# Interface mutations in a minibinder against ribosome maturation factor RimM

Bacterial RimM target sequence: MDIDSCYQLGYVIKPHGLKGDVSIFIDADNPQAYRNLESVFIQQDNQLVPFFISRIKISGEKAILNLEESNDIDSAQLLKGSALFLPLTALPKLDEDQFYFHEIIGFVIEDENLGEIGQVITVYDAGPQDLLAIDHKSIEVLLPINDHTIIKVDKNKKQIIVNIPDGLLDIYLSENDNED

Starting binder sequence: SNFMSLAETEKIISKFIQGEEISEEELEFLRELKEELMEQKKEEEDPEKRRRTLIYIVYIIAILWIHQ

A model of the two together, with the target as the first chain:
């Protein structure tokens, strides 16, 4: 499984008990959404390795996993600190007016005044506000994500309607003189 | 143009994100800083510093646009 097709659920905290169970941290708004989880990928040597879950017991943001592939404390110890991943298709469903950042990659950006601007490259977590990266005529344009700039996300049309701040595109015109 | 200018910028950005009012004095500071950062970006040879300066300019433009 390619890591780009997955999201990080959390990580293995430590072995639990003597029979290969592990305690994990679930980095999610609603950990209980995973109460019926039947498998998980565990990162080992830059590869995602599938593990089957016999039982999961969630308590707050932590859980105890009984893993079919981990049957003794030595096996569980090797998993300590490893990142846990799930396929992007396993993300909890959102309300229609909400989106995950990975869902909007490749969406068409339409400005209310300027028309079609380009397509979403990615979203950067760059500090105070997330930045929408847009491929505009082969130039990466960064747009802050907030209630003034993002007007509507249409998942069916794969389109985002935006308001580009005046002068924003102009700062990128001088960048077009160089390949950098 | 210095560390104190960037710290003030982050303070103003934080106020904006939290929905607090941005004063005309703060907006004027951002207008002046935007021009300074545009010049710094032109002369900055380190790609990572240049990109960081660009990101601040982008935030400032958005704040000024909302308050015009």
């Amino acid at each position: 499984m390619d890591i780009d097709s997955c999201y990080q659920l959390g990580y293995v905290i430590k072995p639990h008990g003597l029979k290969g169970d592990v305690s994990i941290f679930i980095d999610a708004d609603n950990p209980q959404a995973y109460r019926n989880l039947e498998s998980v990928f565990i990162q080992q040597d830059n590869q995602l390795v599938p593990f089957f879950i016999s039982r999961i017991k969630i308590s707050g943001e932590k859980a105890i996993l009984n893993l079919e592939e981990s049957n003794d404390i030595d096996s569980a110890q090797l998993l300590k600190g490893s990142a846990l991943f799930l396929p992007l298709t396993a993300l909890p469903k959102l309300d229609e007016d909400q989106f995950y950042f990975h869902e909007i990659i490749g969406f068409v950006i339409e400005d209310e005044n300027l028309g079609e601007i380009g397509q979403v490259i990615t979203v950067y977590d760059a500090g105070p506000q997330d930045l929408l990266a847009i491929d505009h005529k082969s130039i990466e344009v960064l747009l802050p994500i907030n209630d003034h700039t993002i007007i509507k996300v249409d998942k069916n049309k794969k389109q985002i309607i935006v308001n580009i701040p005046d002068g924003l595109l102009d700062i990128y015109l001088s960048e077009n003189d160089n390949e950098d | 143009s210095n560390f104190m200018s960037l710290a003030e910028t982050e303070k103003i950005i934080s106020k904006f994100i939290q929905g607090e009012e941005i004063s005309e004095e703060e907006l004027e500071f951002l207008r002046e800083l935007k021009e300074e950062l545009m010049e710094q970006k032109k002369e900055e040879e380190d790609p990572e510093k240049r990109r960081r300066t660009l990101i601040y300019i982008v935030y400032i433009i958005a704040i000024l646009w909302i308050h015009q």

The site on RimM comprised a hydrophobic strand surface (Tyr124, Leu131, Leu142, Pro144) and helical residues Leu168, Ile171 and Tyr172, along with acidic Glu140 and Glu175 and loops bearing Pro128, Gln129, His148 and Asp166. The 68-residue binder, the initial working design, lay on this site mainly through helix 3, while helix 1 met the target's Pro128 loop and helix 2 reached its Ile171 and Glu175. Below, positions up to 68 belong to the binder and those above 120 to the target. All structures and binding effects were computed, and none was measured.

## Round 1: p.Arg50His + p.Val58Phe

Binding to RimM under p.Arg50His + p.Val58Phe was predicted to be severely impaired. In helix 3, Arg50 had made no stable target contact, whereas Val58 had rested against target Pro144 and Leu168. The variant could not be placed reliably, so its contacts were unknown. A phenyl ring may have been too bulky for the space valine filled, although the two mutations were not separated.

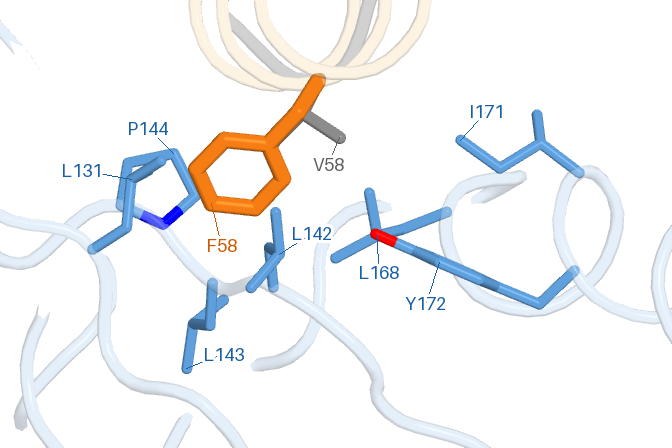
p.Val58Phe, with the variant laid onto the earlier design's pose, showing the old side chain in gray, the new one in orange and target residues including Pro144 and Leu168 in blue. These views use one predicted model apiece and draw its polar contacts as dashes; the discussion ignores those that don't recur across predictions.

## Round 2: p.Arg51His + p.Tyr59Thr

The p.Arg51His + p.Tyr59Thr variant's affinity was estimated to be lower than that of the working design. Arg51 had formed a salt bridge with target Glu140, which histidine only grazed. Tyr59 had covered target Pro128, Gln129, Leu131 and Pro144 and hydrogen-bonded to the Gln129 backbone, while threonine scarcely reached Gln129 and Pro144. Both shorter side chains probably weakened the hold of helix 3.

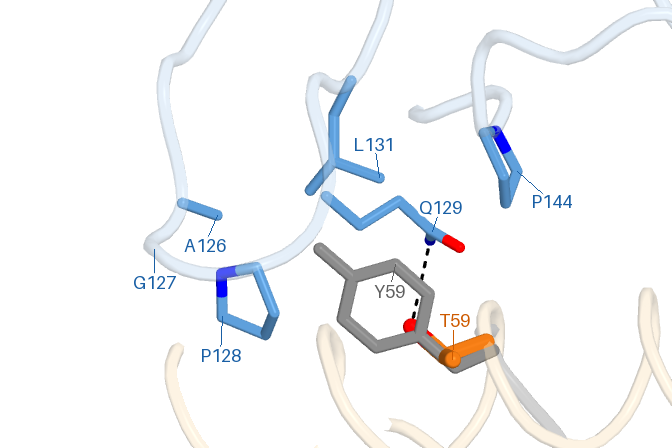
p.Tyr59Thr beside target Pro128, Gln129, Leu131 and Pro144.

## Round 3: p.Ile55Val + p.Gln68Tyr

Following p.Ile55Val + p.Gln68Tyr, the binder was expected to bind less tightly. Val55 in helix 3 still met target Leu131, but terminal Tyr68 lost glutamine's faint contact with Asp166, and binder Tyr59 came away from Pro144. Removing a carbon at position 55 may have loosened the packing, though the contacts gave no firm explanation.

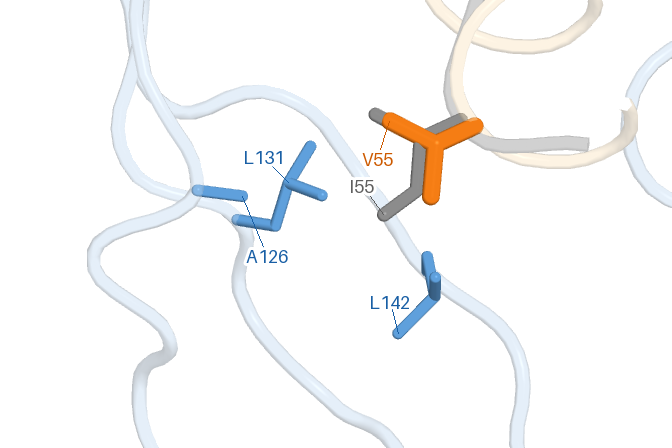
p.Ile55Val with target Ala126, Leu131 and Leu142.

## Round 4: p.Tyr59Lys + p.Ile61Met

When the binder carried p.Tyr59Lys + p.Ile61Met, its predicted affinity fell steeply. Lys59 touched target Leu131 and hydrogen-bonded to the Ala126 backbone but gave up tyrosine's contacts with Pro128, Gln129 and Pro144. Met61, also in helix 3, kept isoleucine's partners Gly167, Leu168 and Ile171, while binder Ile57 lost Ile171. A charge on a largely nonpolar surface and a more flexible chain at 61 were both plausible costs.

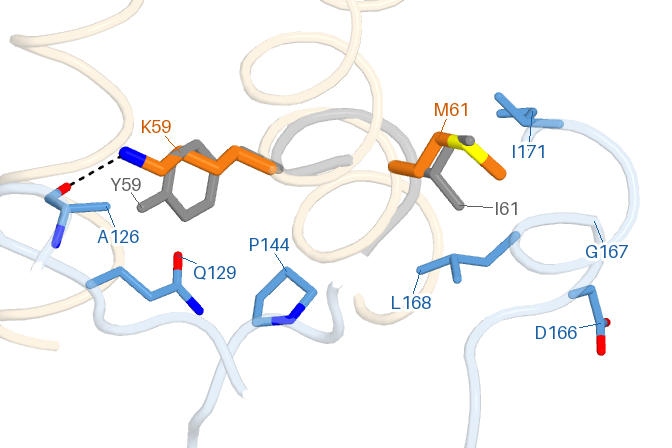
p.Tyr59Lys + p.Ile61Met near target Ala126, Gln129, Leu168 and Ile171.

## Round 5: p.Ile17Lys + p.Ile57Leu

With p.Ile17Lys + p.Ile57Leu, the binder was modelled as likely on par with the working design, which was retained. In helix 1, Ile17 had lain against target Pro128 and Gln129. Lysine kept the Pro128 contact and added a hydrogen bond to its backbone, perhaps offsetting the looser fit of Leu57 against target Ile171.

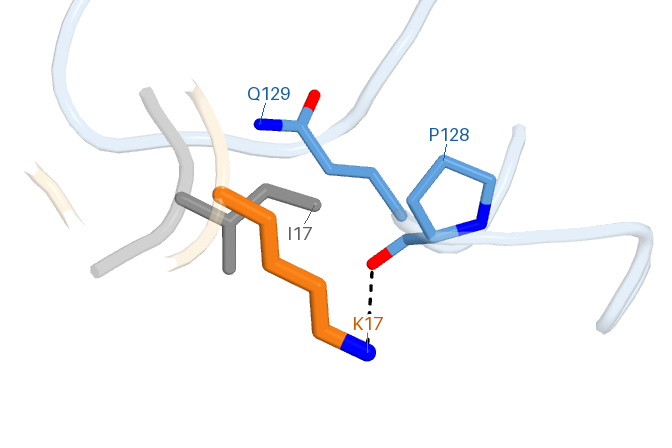
p.Ile17Lys beside target Pro128 and Gln129.

## Round 6: p.Arg51Lys + p.Val58Ala

Here p.Arg51Lys + p.Val58Ala sharply lowered computed binding. No dependable model of the complex emerged, leaving the fate of the salt bridge to target Glu140 unknown. Alanine may have left a gap over target Pro144 and Leu168. Together with round 1, this suggested a size preference at binder position 58.

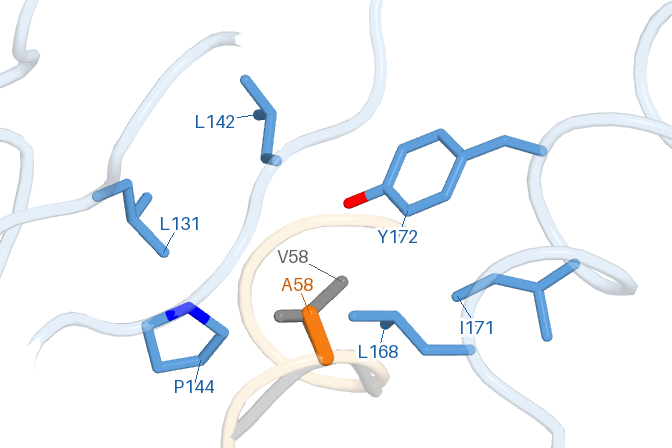
p.Val58Ala among target Leu142, Pro144 and Leu168.

## Round 7: p.Arg51Lys + p.Leu54Ala

Binding under p.Arg51Lys + p.Leu54Ala was predicted to be greatly impaired. Lys51 preserved the salt bridge with target Glu140. Leu54 in helix 3, however, had covered target Ile171 and Tyr172, and alanine merely brushed Ile171. Lost hydrophobic burial seemed the likelier cause, although Lys51 was also present in round 6 and could have contributed.

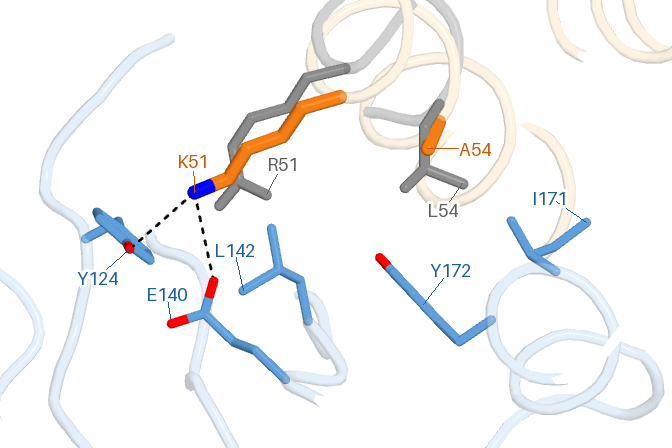
p.Arg51Lys + p.Leu54Ala with target Glu140, Ile171 and Tyr172.

## Round 8: p.Val58Pro + p.Tyr59Met

The p.Val58Pro + p.Tyr59Met variant's affinity was estimated to be below that of the working design. Pro58 kept valine's partners and added target Leu142. Met59 met Ala126, Gln129 and Leu131 without tyrosine's hydrogen bond. Binder Ile17, Leu54 and Trp65 lost target Pro128, Ile171 and His148, respectively, possibly because proline distorted helix 3.

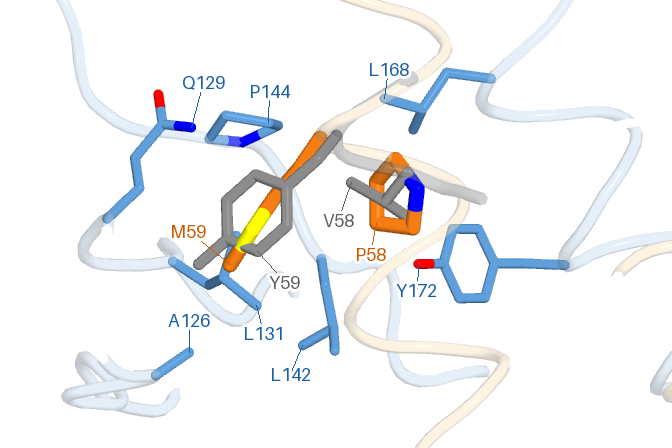
p.Val58Pro + p.Tyr59Met near target Gln129, Leu131, Pro144 and Leu168.

## Round 9: p.Lys41Ile + p.Ile61Leu

Following p.Lys41Ile + p.Ile61Leu, the binder was expected to bind far less tightly. Its position on RimM was too uncertain to assign contacts. Isoleucine could not replace the salt bridge from Lys41 in helix 2 to target Glu175, and leucine's different branching may have fitted poorly where Ile61 had met Gly167, Leu168 and Ile171.

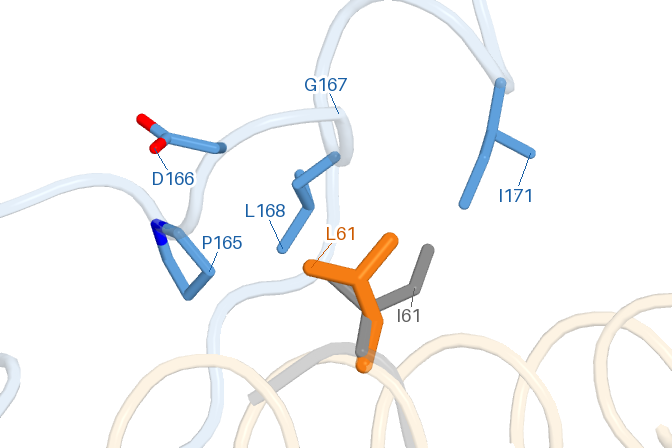
p.Ile61Leu beside target Gly167, Leu168 and Ile171.

## Round 10: p.Ile57Gln + p.Gln68Lys

When the binder carried p.Ile57Gln + p.Gln68Lys, its predicted affinity fell. Lys68 gained a salt bridge with target Asp166, but polar Gln57 kept little of isoleucine's contact with Ile171, and binder Met38 lost that residue too. A charge pair at the chain end apparently did not repay the lost hydrophobic packing.

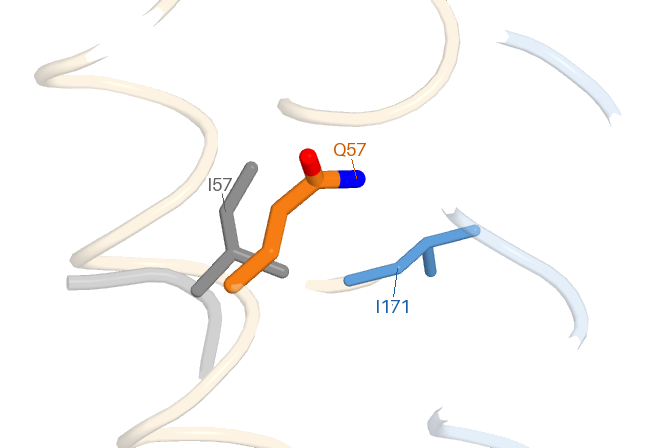
p.Ile57Gln next to target Ile171.

## Round 11: p.Lys41Leu + p.Tyr59Leu

With p.Lys41Leu + p.Tyr59Leu, the variant was modelled as likely a poorer binder than the working design. Leu41 made no lasting contact where lysine had paired with target Glu175. Leu59 retained Gln129 and Pro144 but not Pro128, Leu131 or the backbone hydrogen bond. Either loss could have accounted for the decline.

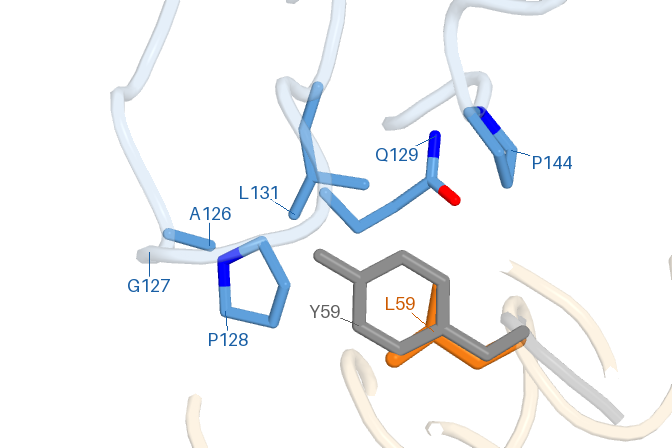
p.Tyr59Leu with target Pro128, Gln129, Leu131 and Pro144.

## Round 12: p.Ile13Val + p.Arg51Phe

Here p.Ile13Val + p.Arg51Phe raised computed binding, and the variant became the working design. Val13 in helix 1 stayed against target Pro128. Phe51 exchanged the Glu140 salt bridge for contact with Tyr124 and Leu142, and binder Val58 also gained Leu142, though Leu54 lost Ile171. Covering this nonpolar patch with a ring was plausibly worth more than the charge pair, but a contribution from Val13 could not be excluded.

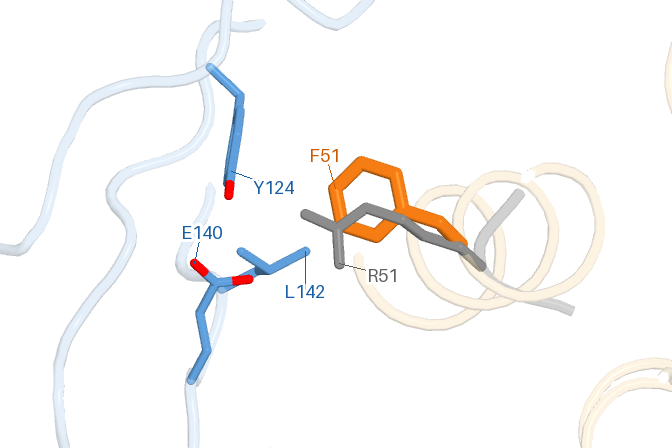
p.Arg51Phe among target Tyr124, Glu140 and Leu142.

## Round 13: p.Ser14Thr + p.Ile66Val

Binding under p.Ser14Thr + p.Ile66Val was predicted to be improved, and both mutations joined the working design. Thr14 in helix 1 skimmed target Pro128, where serine had made no consistent contact, and Val66 at the end of helix 3 remained on His148. Binder Phe16 now also reached His148 and Gln68 hydrogen-bonded to Asp166, while Ile17 lost Pro128. The smaller valine may have let its neighbors settle closer.

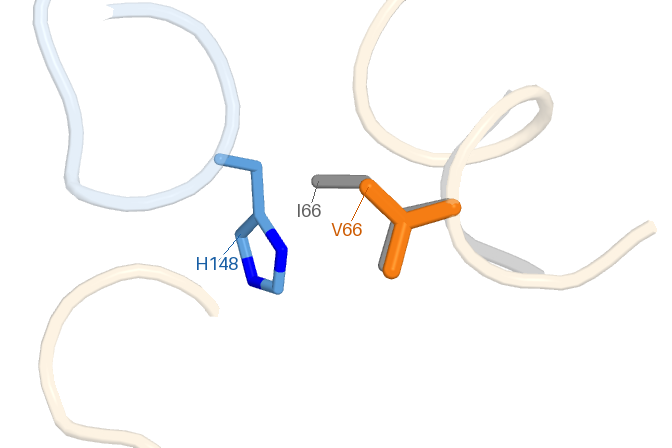
p.Ile66Val next to target His148.

## Round 14: p.Tyr59Met + p.Ile61Thr

The p.Tyr59Met + p.Ile61Thr variant's affinity was estimated to be close to that of the working design, and it was not adopted. Met59 lost the hydrogen bond to target Gln129 and made only glancing contacts, while Thr61 kept Leu168 but not Ile171. The thinner contacts did not explain this tolerance.

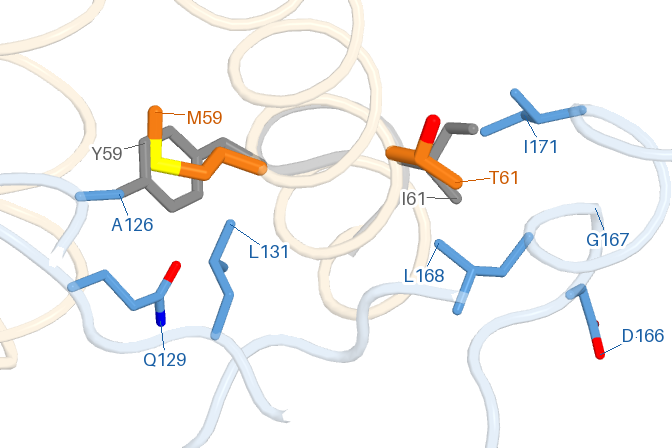
p.Tyr59Met + p.Ile61Thr near target Gln129, Leu131, Leu168 and Ile171.

## Round 15: p.Tyr59Met + p.Ala62Phe

Following p.Tyr59Met + p.Ala62Phe, the binder was expected to bind less tightly. Of tyrosine's partners, Met59 kept only target Gln129. Ala62 in helix 3 had sat on Pro144, and phenylalanine extended to Asn146, His148 and Thr149 as well. Since Met59 had been tolerated in round 14, albeit with another partner, the ring may have crowded the interface despite its added contacts.

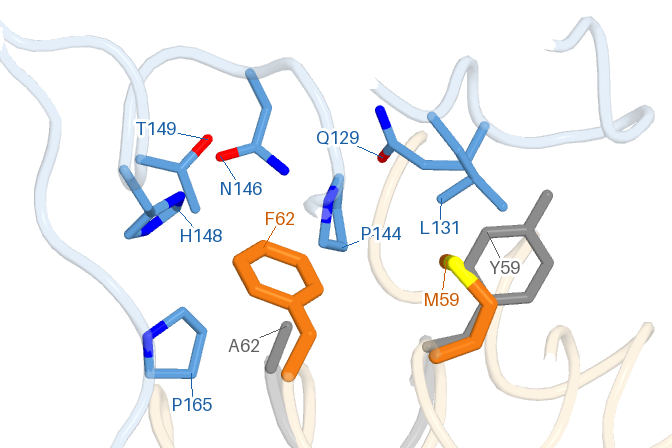
p.Tyr59Met + p.Ala62Phe with target Gln129, Pro144, Asn146 and His148.

## Round 16: p.Leu54Ile + p.Ile57Leu

When the binder carried p.Leu54Ile + p.Ile57Leu, its predicted affinity held steady, and the working design was unchanged. Ile54 kept target Tyr172 but lost Leu142 and Ile171, and Leu57 only grazed Ile171. Binder Lys41 gained packing and a backbone hydrogen bond at Ile171, which may have compensated.

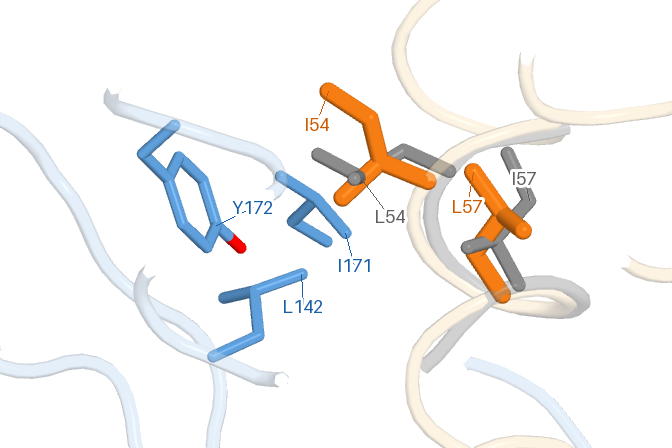
p.Leu54Ile + p.Ile57Leu beside target Leu142, Ile171 and Tyr172.

## Round 17: p.Ala62Ser + p.Val66Leu

With p.Ala62Ser + p.Val66Leu, the variant was modelled as likely a weaker binder than the working design. Ser62 replaced alanine's packing against target Pro144 with faint contacts there and at Asn146 and Pro165. Leu66 stayed on His148, but the hydrogen bond from binder Gln68 to Asp166 disappeared. A hydroxyl facing proline or extra bulk at 66 could have unsettled the helix end.

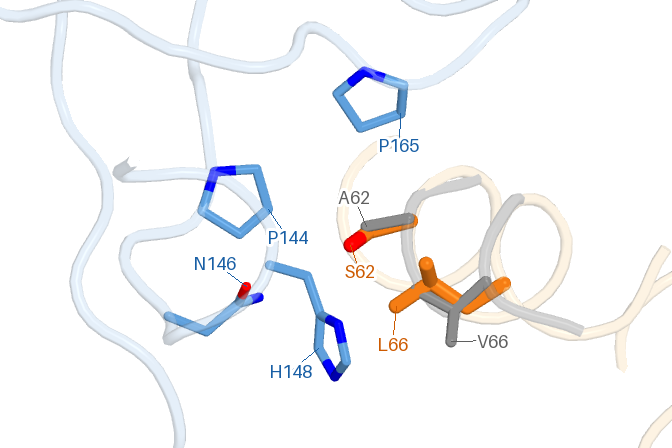
p.Ala62Ser + p.Val66Leu near target Pro144, Asn146, His148 and Pro165.

## Round 18: p.Val13Ile + p.Phe51Arg

Here p.Val13Ile + p.Phe51Arg, reversing round 12, greatly lowered computed binding. Ile13 kept target Pro128 but not Gln129. Arg51 regained the Glu140 salt bridge at the expense of Tyr124 and Leu142, binder Leu54 and Val58 also left Leu142, and Gln68 lost its hydrogen bond. This supported the value of covering Leu142, although positions 13 and 51 again changed together.

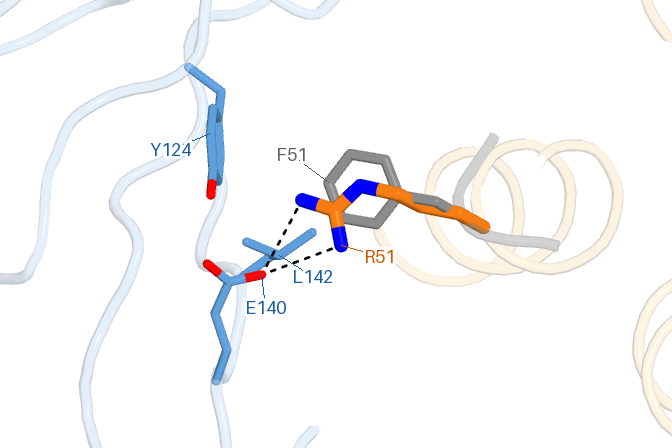
p.Phe51Arg among target Tyr124, Glu140 and Leu142.

## Final design and target preferences

The best design came from round 13 and carried p.Ile13Val + p.Ser14Thr + p.Arg51Phe + p.Ile66Val. It was predicted to bind far better than the starting design, with a confidently modelled interface.

Final binder sequence: SNFMSLAETEKIVTKFIQGEEISEEELEFLRELKEELMEQKKEEEDPEKRFRTLIYIVYIIAILWVHQ

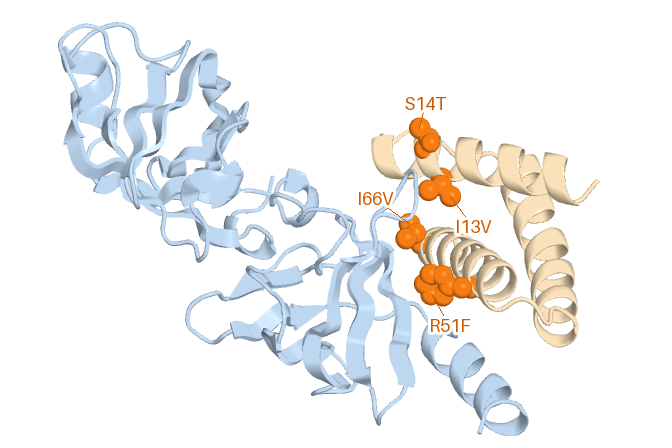
The final complex, with RimM in pale blue, the binder in pale orange and side chains that differ from the start as orange spheres.

The predictions favored a hydrophobic face on binder helix 3, though paired mutations left each positional preference an inference. That face had an aromatic ring at 51 over target Tyr124 and Leu142, leucine or isoleucine at 54 and 57 by Ile171 and Tyr172, isoleucine at 55 on Leu131, and compact Val58 and Ala62 over Pro144. Tyr59 on the target's Gln129 loop and Ile61 on Leu168 were never bettered, although methionine and threonine together matched them. Binder Trp65 spanned target His148, Asn163, Pro165 and Asp166 but was never varied. At the edges, the predictions favored valine at 13 and 66, against target Pro128 and His148, and Lys41 paired with Glu175.

They disfavored variants with alanine at 54, phenylalanine, alanine or proline at 58, glutamine at 57, lysine at 59, a bulky or polar residue at 62, or an aliphatic one at 41. Salt bridges to target Glu140 or Asp166 did not improve predicted binding when hydrophobic packing was lost alongside them.